A helical protein surface that mixes greasy and polar side chains poses a problem of fit: a binder has to cover the leucines, alanines and aromatic rings without stranding the neighbouring glutamates away from water. The surface here belonged to a helicase from Dietzia, possibly a single domain of it, and the binder was a nanobody. All structures and outcomes came from calculation, and none was measured.

Target sequence: MSDDEQPPLEHAYAVLQYASWRAANPGRGVPAGFVTDSGFALGTWVRRMRAARRAGTLTAGRVHELDELGFTWSGDEDRRLGRNLRSAHRWSEMLGELDAYLAEHGDVIVPAKYVTPSGNRLGAWLSTQQRAWRRGALAEERRADLHRRGVRPTRDETLQAALDRSPVLAVHDPVRRHLP

Starting nanobody: QVQLQESGGGLVQAGGSLRLSCAASGGTIDNYLMGWFRQAPGKEREFVAASTSIGGLTYYADSVRGRFTISRDNAKNTVYLEMNSLKPEDTAVYYCAALDPSSPHSNPLGGFSFWGQGTQVTVSS

Predicted starting complex, target first:
Amino acid sequence: MSDDEQPPLEHAYAVLQYASWRAANPGRGVPAGFVTDSGFALGTWVRRMRAARRAGTLTAGRVHELDELGFTWSGDEDRRLGRNLRSAHRWSEMLGELDAYLAEHGDVIVPAKYVTPSGNRLGAWLSTQQRAWRRGALAEERRADLHRRGVRPTRDETLQAALDRSPVLAVHDPVRRHLP
Amino acid sequence: QVQLQESGGGLVQAGGSLRLSCAASGGTIDNYLMGWFRQAPGKEREFVAASTSIGGLTYYADSVRGRFTISRDNAKNTVYLEMNSLKPEDTAVYYCAALDPSSPHSNPLGGFSFWGQGTQVTVSS
């Protein structure tokens, strides 16, 4: 083991501080110069680990350990994680709005201009997802989320799926079939 | 406050094995950095092994790497040190310690606030 790396106990302490901060601050990078409440210079430590990786002075074992903790090796990785987390939260939020619509109306035939009580533009959102689906730009997990709820790649297919499950629905709500 | 009690020490022949236990009471060890240290007569206390609360990572002094294994059982609030291929130079009082991640200190080694009373390990040649 190279002595260029931190001694094992100091490294264990730094890892604990990092992991604890990341758990409390998901999707964020450690600010430059950040010092924890316990007085540990966490921002400096992150910068040192990143520099050591670039210089090749960090052992493969330590690189692997940090990768397993979700350590980010650049500010670009930090920003990408933040974007991914916000996107996942928004997806979950809009699925929740769709679930509420399903519970109230018995289907997912959402009018294009429909806005939820929370102010979310559910109709426009759904149209956007269906368009992405048809273009092959919607991830498999997201297609599965929508499919399980009765959504299909087109509005006509979605309507047909609803009719296949409940023919009575088609008789009682023809107005939604005409909305764009 | 967390209170620590070591057990499992004793006399063992060189090449033998021994398992130390550190039972915690008065609080959970789930969020603590747990460590084993040792002190031979006339020598400074030295680091042996550590286990992080997050990630399940373990760290060892060079003198024991490959021979000793630290583990924890959070359900029993207990930390273990399995010692194999023991040598006479492993003879020492072994201490369990807990580092509170919120403790203020000037360096990581000064952050261990809770210590056991120690258990004697003697390795005869």
């Amino acid at each position: 083991m190279s002595d260029d790396e931190q001694p094992p106990l100091e490294h264990a302490y730094a890892v604990l501080q990092y992991a604890s901060w990341r758990a409390a601050n998901p999707g964020r990078g450690v600010p430059a110069g950040f010092v924890t409440d316990s007085g540990f210079a966490l921002g400096t430590w992150v910068r040192r680990m990143r520099a050591a990786r670039r210089a090749g002075t960090l052992t493969a074992g330590r690189v692997h350990e940090l990768d397993e903790l979700g350590f980010t090796w650049s500010g670009d990785e930090d920003r990408r994680l933040g974007r991914n987390l916000r996107s996942a939260h928004r997806w979950s939020e809009m699925l929740g709005e769709l679930d509420a619509y399903l519970a109230e109306h018995g289907d997912v035939i959402v009018p294009a201009k429909y806005v939820t009580p929370s102010g979310n533009r559910l109709g426009a959102w759904l149209s956007t997802q269906q368009r992405a689906w048809r273009r092959g730009a919607l991830a498999e997990e997201r297609r599965a989320d929508l499919h399980r709820r009765g959504v299909r790649p087109t509005r006509d297919e979605t309507l047909q799926a609803a009719l296949d499950r409940s023919p009575v629905l088609a008789v009682h709500d023809p107005v939604r079939r005409h909305l764009p | 406050q967390v209170q620590l009690q070591e057990s499992g020490g004793g006399l063992v022949q060189a090449g033998g094995s021994l398992r130390l236990s550190c039972a915690a009471s008065g609080g959970t060890i789930d969020n603590y950095l747990m460590g084993w240290f040792r002190q031979a007569p006339g020598k400074e206390r030295e680091f042996v092994a550590a286990s992080t609360s997050i990630g399940g990572l373990t760290y060892y002094a060079d003198s024991v790497r490959g021979r000793f294994t630290i583990s924890r059982d959070n359900a029993k609030n207990t930390v273990y040190l399995e010692m194999n291929s023991l040598k006479p130079e492993d003879t020492a009082v072994y201490y369990c310690a807990a580092l509170d991640p919120s403790s203020p200190h000037s360096n990581p080694l000064g952050g261990f606030s809770f210590w056991g009373q120690g258990t004697q390990v003697t390795v005869s040649s």

Residues are numbered sequentially along each chain, without an antibody numbering scheme. The starting design lay against the target's helical stretch from P8 to S20 and reached across to its E65 and L69.

## Variant 1: Y59I

The binder's Y59, in CDR2, rested against the target's P8, H11 and A12. With isoleucine there, predicted binding was weaker, and no reliable bound arrangement emerged. A short, branched side chain probably could not replace the broad face of the ring.

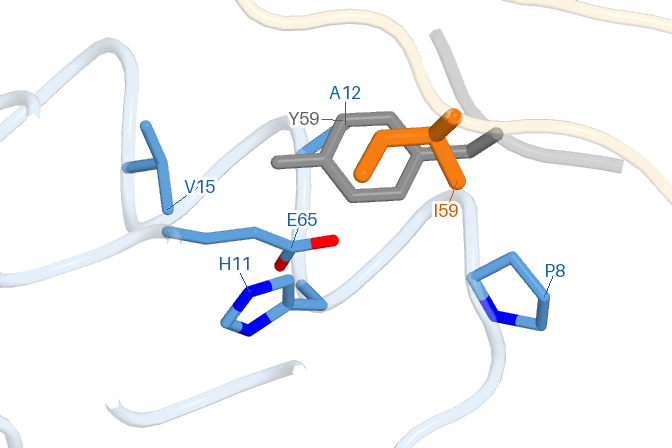
Y59I near the target's P8, H11, A12 and E65, with the old side chain gray, the new one orange and target residues blue. In every panel, a dashed line is a polar contact in that particular model; the text goes by what most predictions agree on, which may be fewer bonds.

## Variant 2: P108K

This mutation replaced a CDR3 proline that lay against the target's E10 and Y13. The predicted effect was neutral, and the mutation was not kept. K108 formed no lasting contact, even with the acidic E10, while the binder's Y59 gained a hydrogen bond to the target's E65. The proline's contacts appeared dispensable.

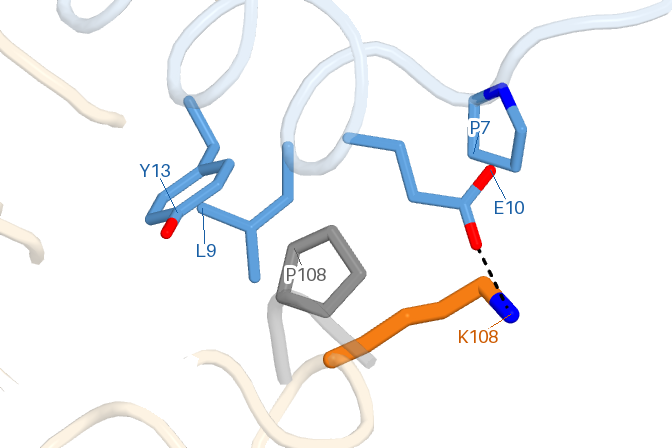
P108K with the target's L9, E10 and Y13.

## Variant 3: A50I, G55W, L57F, S103L

In CDR2, A50 grazed the target's L9, G55 grazed L69, and L57 sat against E65 and L69. S103, in CDR3, brushed the target's Y13 and S38. Together the mutations were predicted to weaken binding.

I50 now met L9, W55 spread over L16, A19 and L69, F57 kept the leucine's partners, and L103 only skimmed S38. Elsewhere, the binder's Y59 bonded to E65 and P108 reached L9, but F37 lost L9 and I54 lost A19. The added bulk may have displaced existing packing, though no single mutation could be blamed.

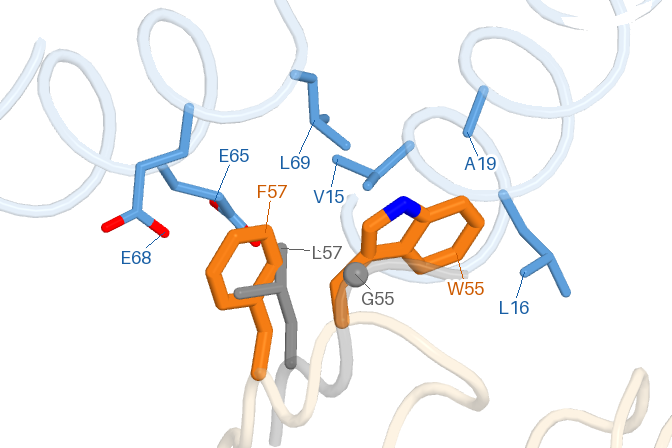
L57F and G55W among the target's L16, A19, E65 and L69.

## Variant 4: L33D, I54T, Y59K, S102A

The binder's L33, in CDR1, touched the target's A12 and Y13, and I54 covered L16, A19 and S20. Y59 lay on P8, H11 and A12, while S102 just reached S38. The variant scored far below the starting design and had no dependable placement on the target. Putting charged or polar groups against a largely nonpolar surface was a plausible cause, but the individual effects could not be separated.

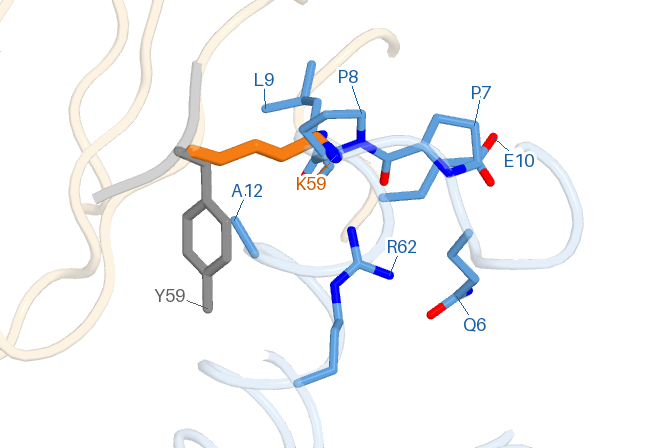
Y59K, laid onto the earlier design's pose, near the target's P8, L9, E10 and A12.

## Variant 5: L33Y

Here L33, the binder's contact with the target's A12 and Y13, was changed alone. Tyrosine was predicted to bind far worse, and the complex could not be modelled with confidence. The ring and its hydroxyl may have needed more room than the helix left.

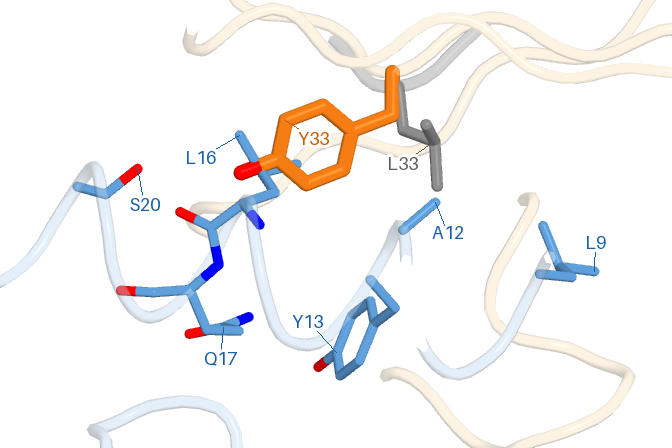
L33Y, laid onto the earlier design's pose, facing the target's A12, Y13 and L16.

## Variant 6: L33I

The same leucine, against the target's A12 and Y13, became its isomer. Predicted binding was again much weaker, with no trustworthy pose. Isoleucine matches leucine in size and greasiness but branches closer to the backbone, which suggested that shape mattered at this position.

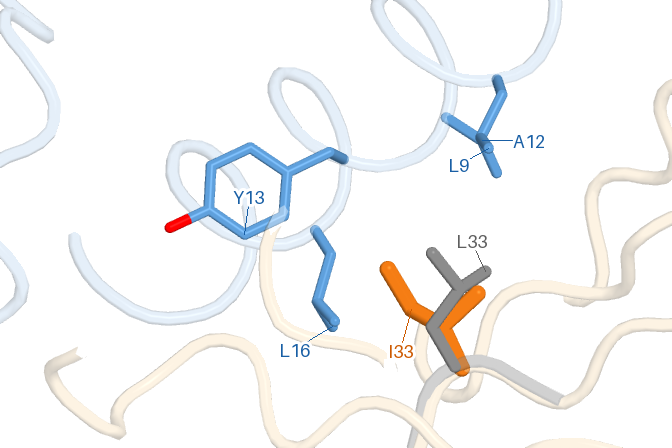
L33I, laid onto the earlier design's pose, beside the target's L9, A12, Y13 and L16.

## Variant 7: H105Y

In CDR3, H105 both leaned on the target's Y13 and hydrogen-bonded to it. The tyrosine variant was predicted to bind better and became the best design so far.

Y105 lay across L9, E10 and Y13, with a backbone hydrogen bond to Y13. The binder's Y59 also bonded to E65, while P108 lost its packing on Y13 and L109 its packing on L9. The larger ring probably covered this end of the helix well enough to take over from those neighbours.

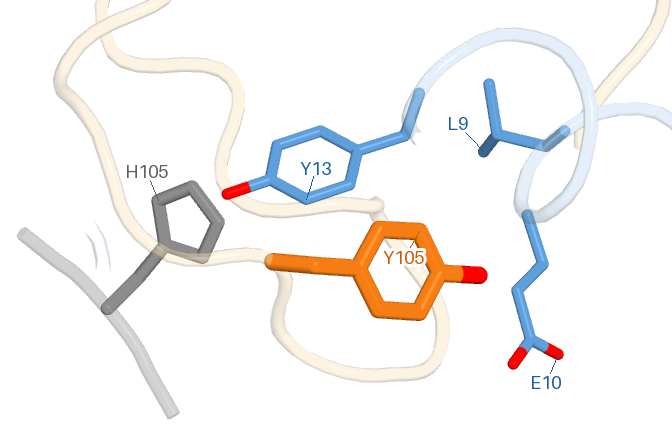
H105Y with the target's L9, E10 and Y13, the old binder laid onto the new pose.

## Variant 8: L33F, L57K, L109N, F112Y

In the design carrying Y105, L33 touched the target's A12, and L57 touched E65 and L69. The binder's F112 pressed on L9, which L109 only grazed. The predicted effect was strongly negative, and no credible pose was found. Crowding at position 33 or added polarity near the target's leucines could each have contributed.

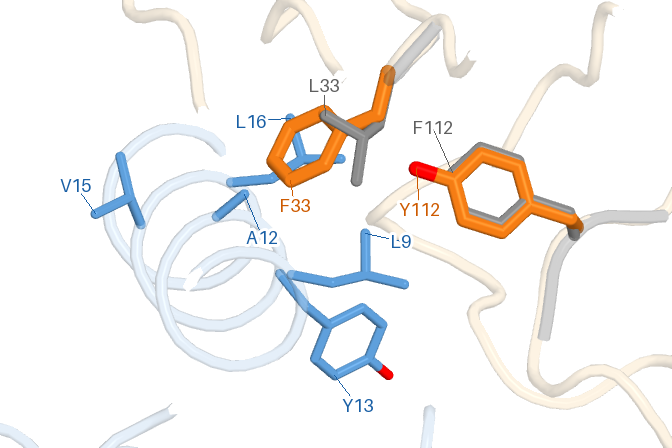
L33F and F112Y, laid onto the earlier design's pose, near the target's L9, A12, Y13 and L16.

## Variant 9: P101E

P101, in CDR3, sat on the target's L16 and made a backbone hydrogen bond to Q17. Glutamate scored below the best design so far. It kept both interactions and added a hydrogen bond to the target's S20, so the contacts did not explain the result. Losing proline's stiffness, or placing a charge beside L16, may have cost more than the new bond returned.

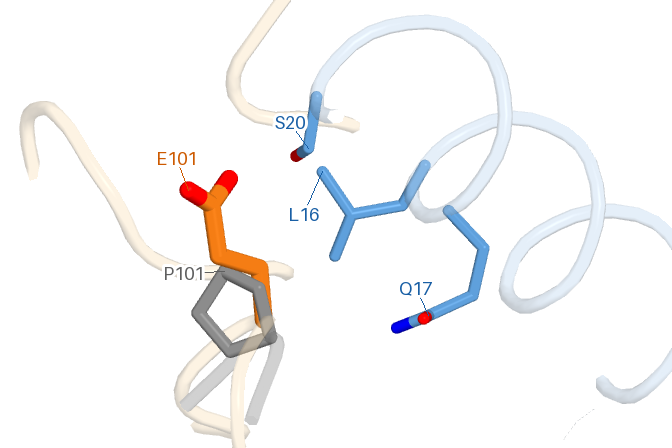
P101E with the target's L16, Q17 and S20.

## Variant 10: S103I

The binder's S103 was by now linked to the target's Y13 by a backbone hydrogen bond. Isoleucine was predicted to weaken binding. The bond survived, but the larger side chain found nothing to pack against. A greasy group here may simply have been left in water.

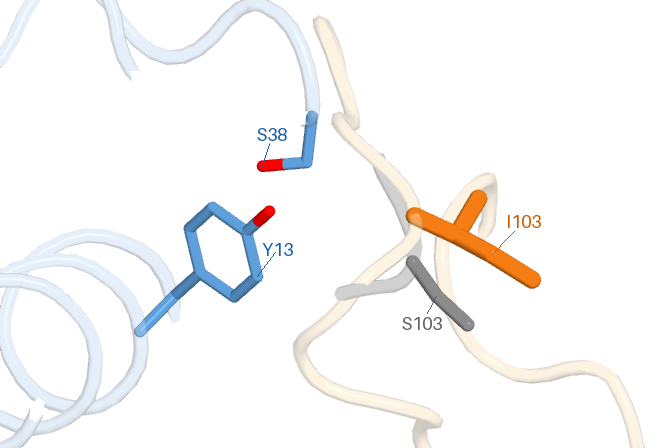
S103I near the target's Y13 and S38.

## Variant 11: L57Y

This mutation put a tyrosine where the binder's L57 met the target's E65 and L69. Predicted binding was weaker. Y57 left both partners for A19, and the binder's L109 regained L9. The ring apparently fitted the leucine's place less well, which was compatible with the earlier L57F combination, although phenylalanine had stayed on E65 and L69.

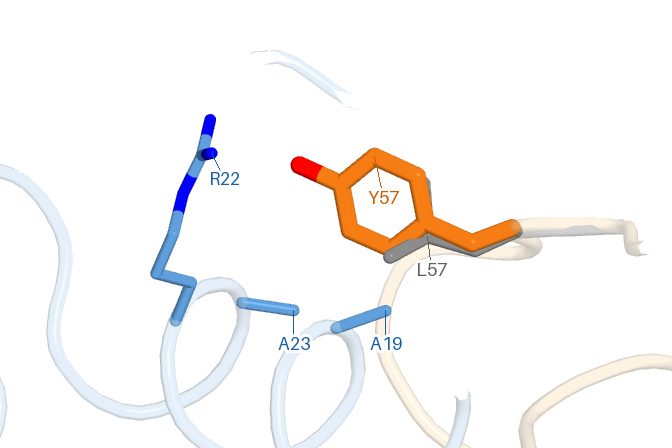
L57Y near the target's A19, R22 and A23, the old binder laid onto the new pose.

## Variant 12: L99I

L99, in CDR3, lay against the target's Y13. The isoleucine variant was predicted to bind worse. I99 still touched Y13, so the contacts offered no explanation. Branching nearer the backbone may have altered the fit or the shape of the loop.

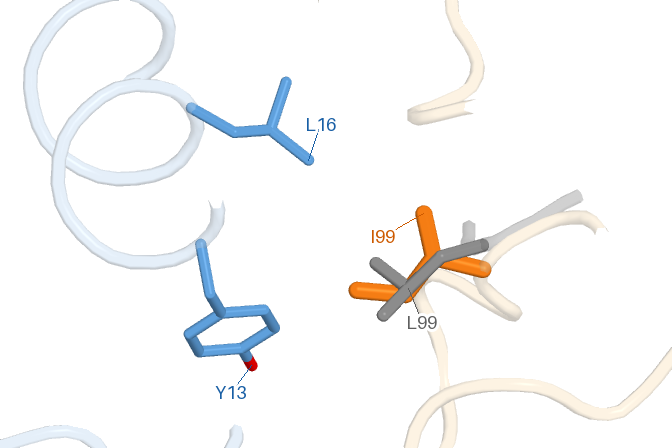
L99I beside the target's Y13 and L16.

## Variant 13: Y59F

The binder's Y59 now rested on the target's H11, A12 and E65 and hydrogen-bonded to E65. Removing its hydroxyl left predicted binding about the same, and tyrosine was retained. F59 lost E65, kept H11 and A12, and picked up V15. Taken with Y59I, this suggested that the aromatic ring mattered more than the hydrogen bond.

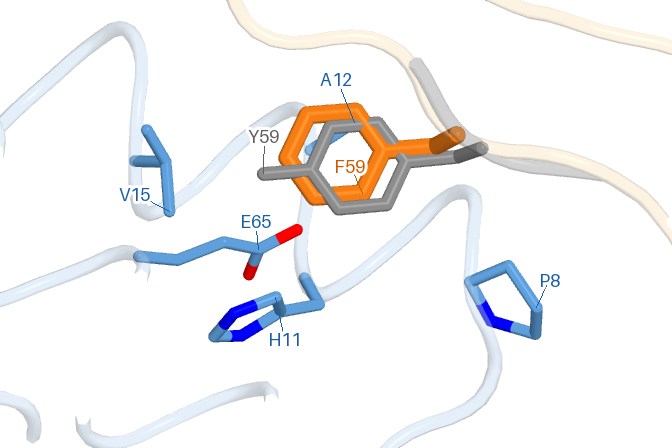
Y59F among the target's H11, A12, V15 and E65.

## Variant 14: L33F

Phenylalanine was now tried alone in place of L33, which touched the target's A12. It scored far below the best design so far and could not be placed reliably. The hydroxyl was therefore unlikely to be the whole problem in L33Y, and this mutation alone could have accounted for variant 8. Every substitution tried here was consistent with a snug space shaped for leucine.

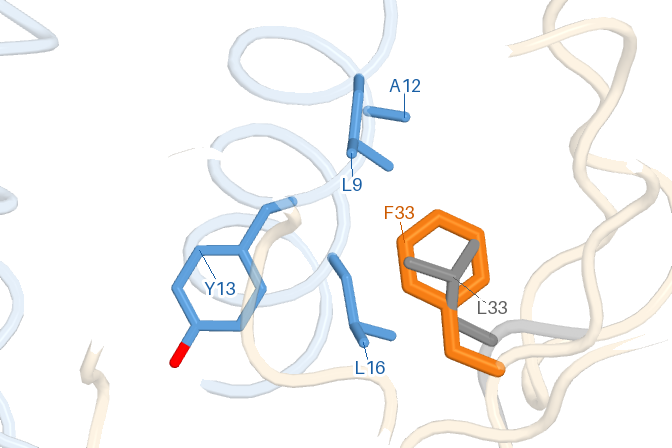
L33F, laid onto the earlier design's pose, facing the target's L9, A12, Y13 and L16.

## Variant 15: G55I

G55, in CDR2, had no persistent contact with the target. Isoleucine was predicted to strengthen binding, and it joined Y105 in the best design so far.

I55 made no steady contact either, but other binder residues shifted. L33 and T52 gained the target's L16, I54 traded A19 for L69, and P101 lost L16. The benefit was probably indirect, perhaps because replacing a flexible glycine reshaped the loop.

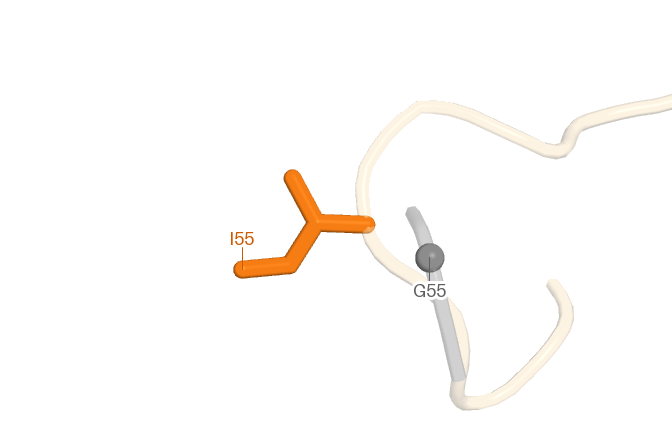
G55I, the old binder laid onto the new pose, with no target residue close enough to be drawn.

## Variant 16: N31S, T52L, I54V, I55L

The binder's T52 touched the target's A12 and L16, and I54 touched L16 and L69. Neither N31, in CDR1, nor I55 had a regular partner. The predicted effect was positive, and all of these mutations were kept.

L52 settled on V15 and L16, V54 on A19 and L69, and L55 on E68 and L69, while S31 just brushed L16. The binder's P101 recovered L16 as L33 let go of it. CDR2 seemed to fit the nonpolar patch better with this set of aliphatic side chains, though the credit belonged to the group.

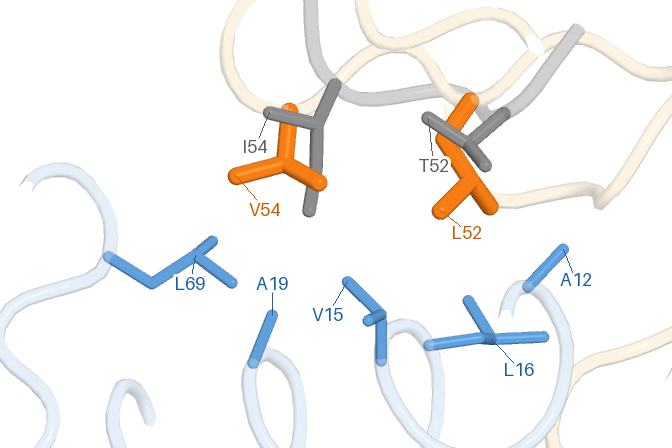
I54V and T52L with the target's V15, L16, A19 and L69.

## What the target wants from a binder

Variant 16 was the best design overall, differing from the start by N31S, T52L, I54V, G55L and H105Y. It was predicted to bind far better than the starting nanobody, with moderate confidence in the modelled interface.

Final nanobody: QVQLQESGGGLVQAGGSLRLSCAASGGTIDSYLMGWFRQAPGKEREFVAASLSVLGLTYYADSVRGRFTISRDNAKNTVYLEMNSLKPEDTAVYYCAALDPSSPYSNPLGGFSFWGQGTQVTVSS

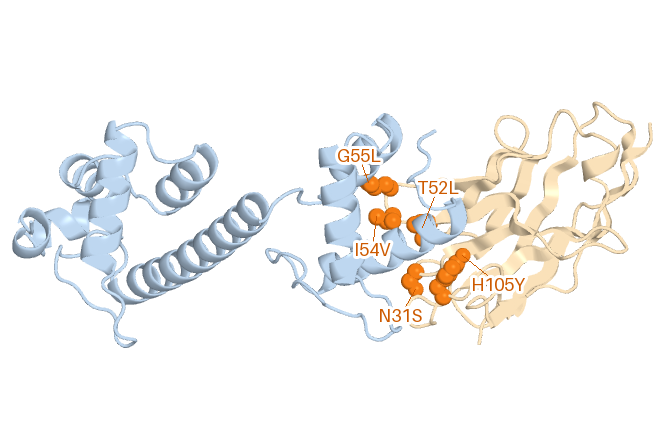
The final complex, with the target pale blue, the binder pale orange and side chains that differ from the start as orange spheres.

The predictions favored close nonpolar cover of the target's helices. At one end, the binder's Y105 spanned L9, E10 and Y13, with F112 and the framework residues F37 and F47 also on L9. In the middle, they favored leucine at binder position 33 against A12, leucine at 99 against Y13, proline at 101 against L16, and an aromatic ring at 59 over H11 and A12. Serine was preferred to isoleucine at 103. At the other end, they favored aliphatic side chains at binder positions 52, 54, 55 and 57, covering the target's V15, L16, A19 and L69.

The predictions argued most strongly against replacing the binder's L33, even with its isomer. They also disfavored isoleucine at 59 or 99, tyrosine at 57, glutamate at 101, and combinations that brought in much bulk or polarity at once. An extra hydrogen bond did not ensure stronger predicted binding, and side-chain shape appeared to be the better guide.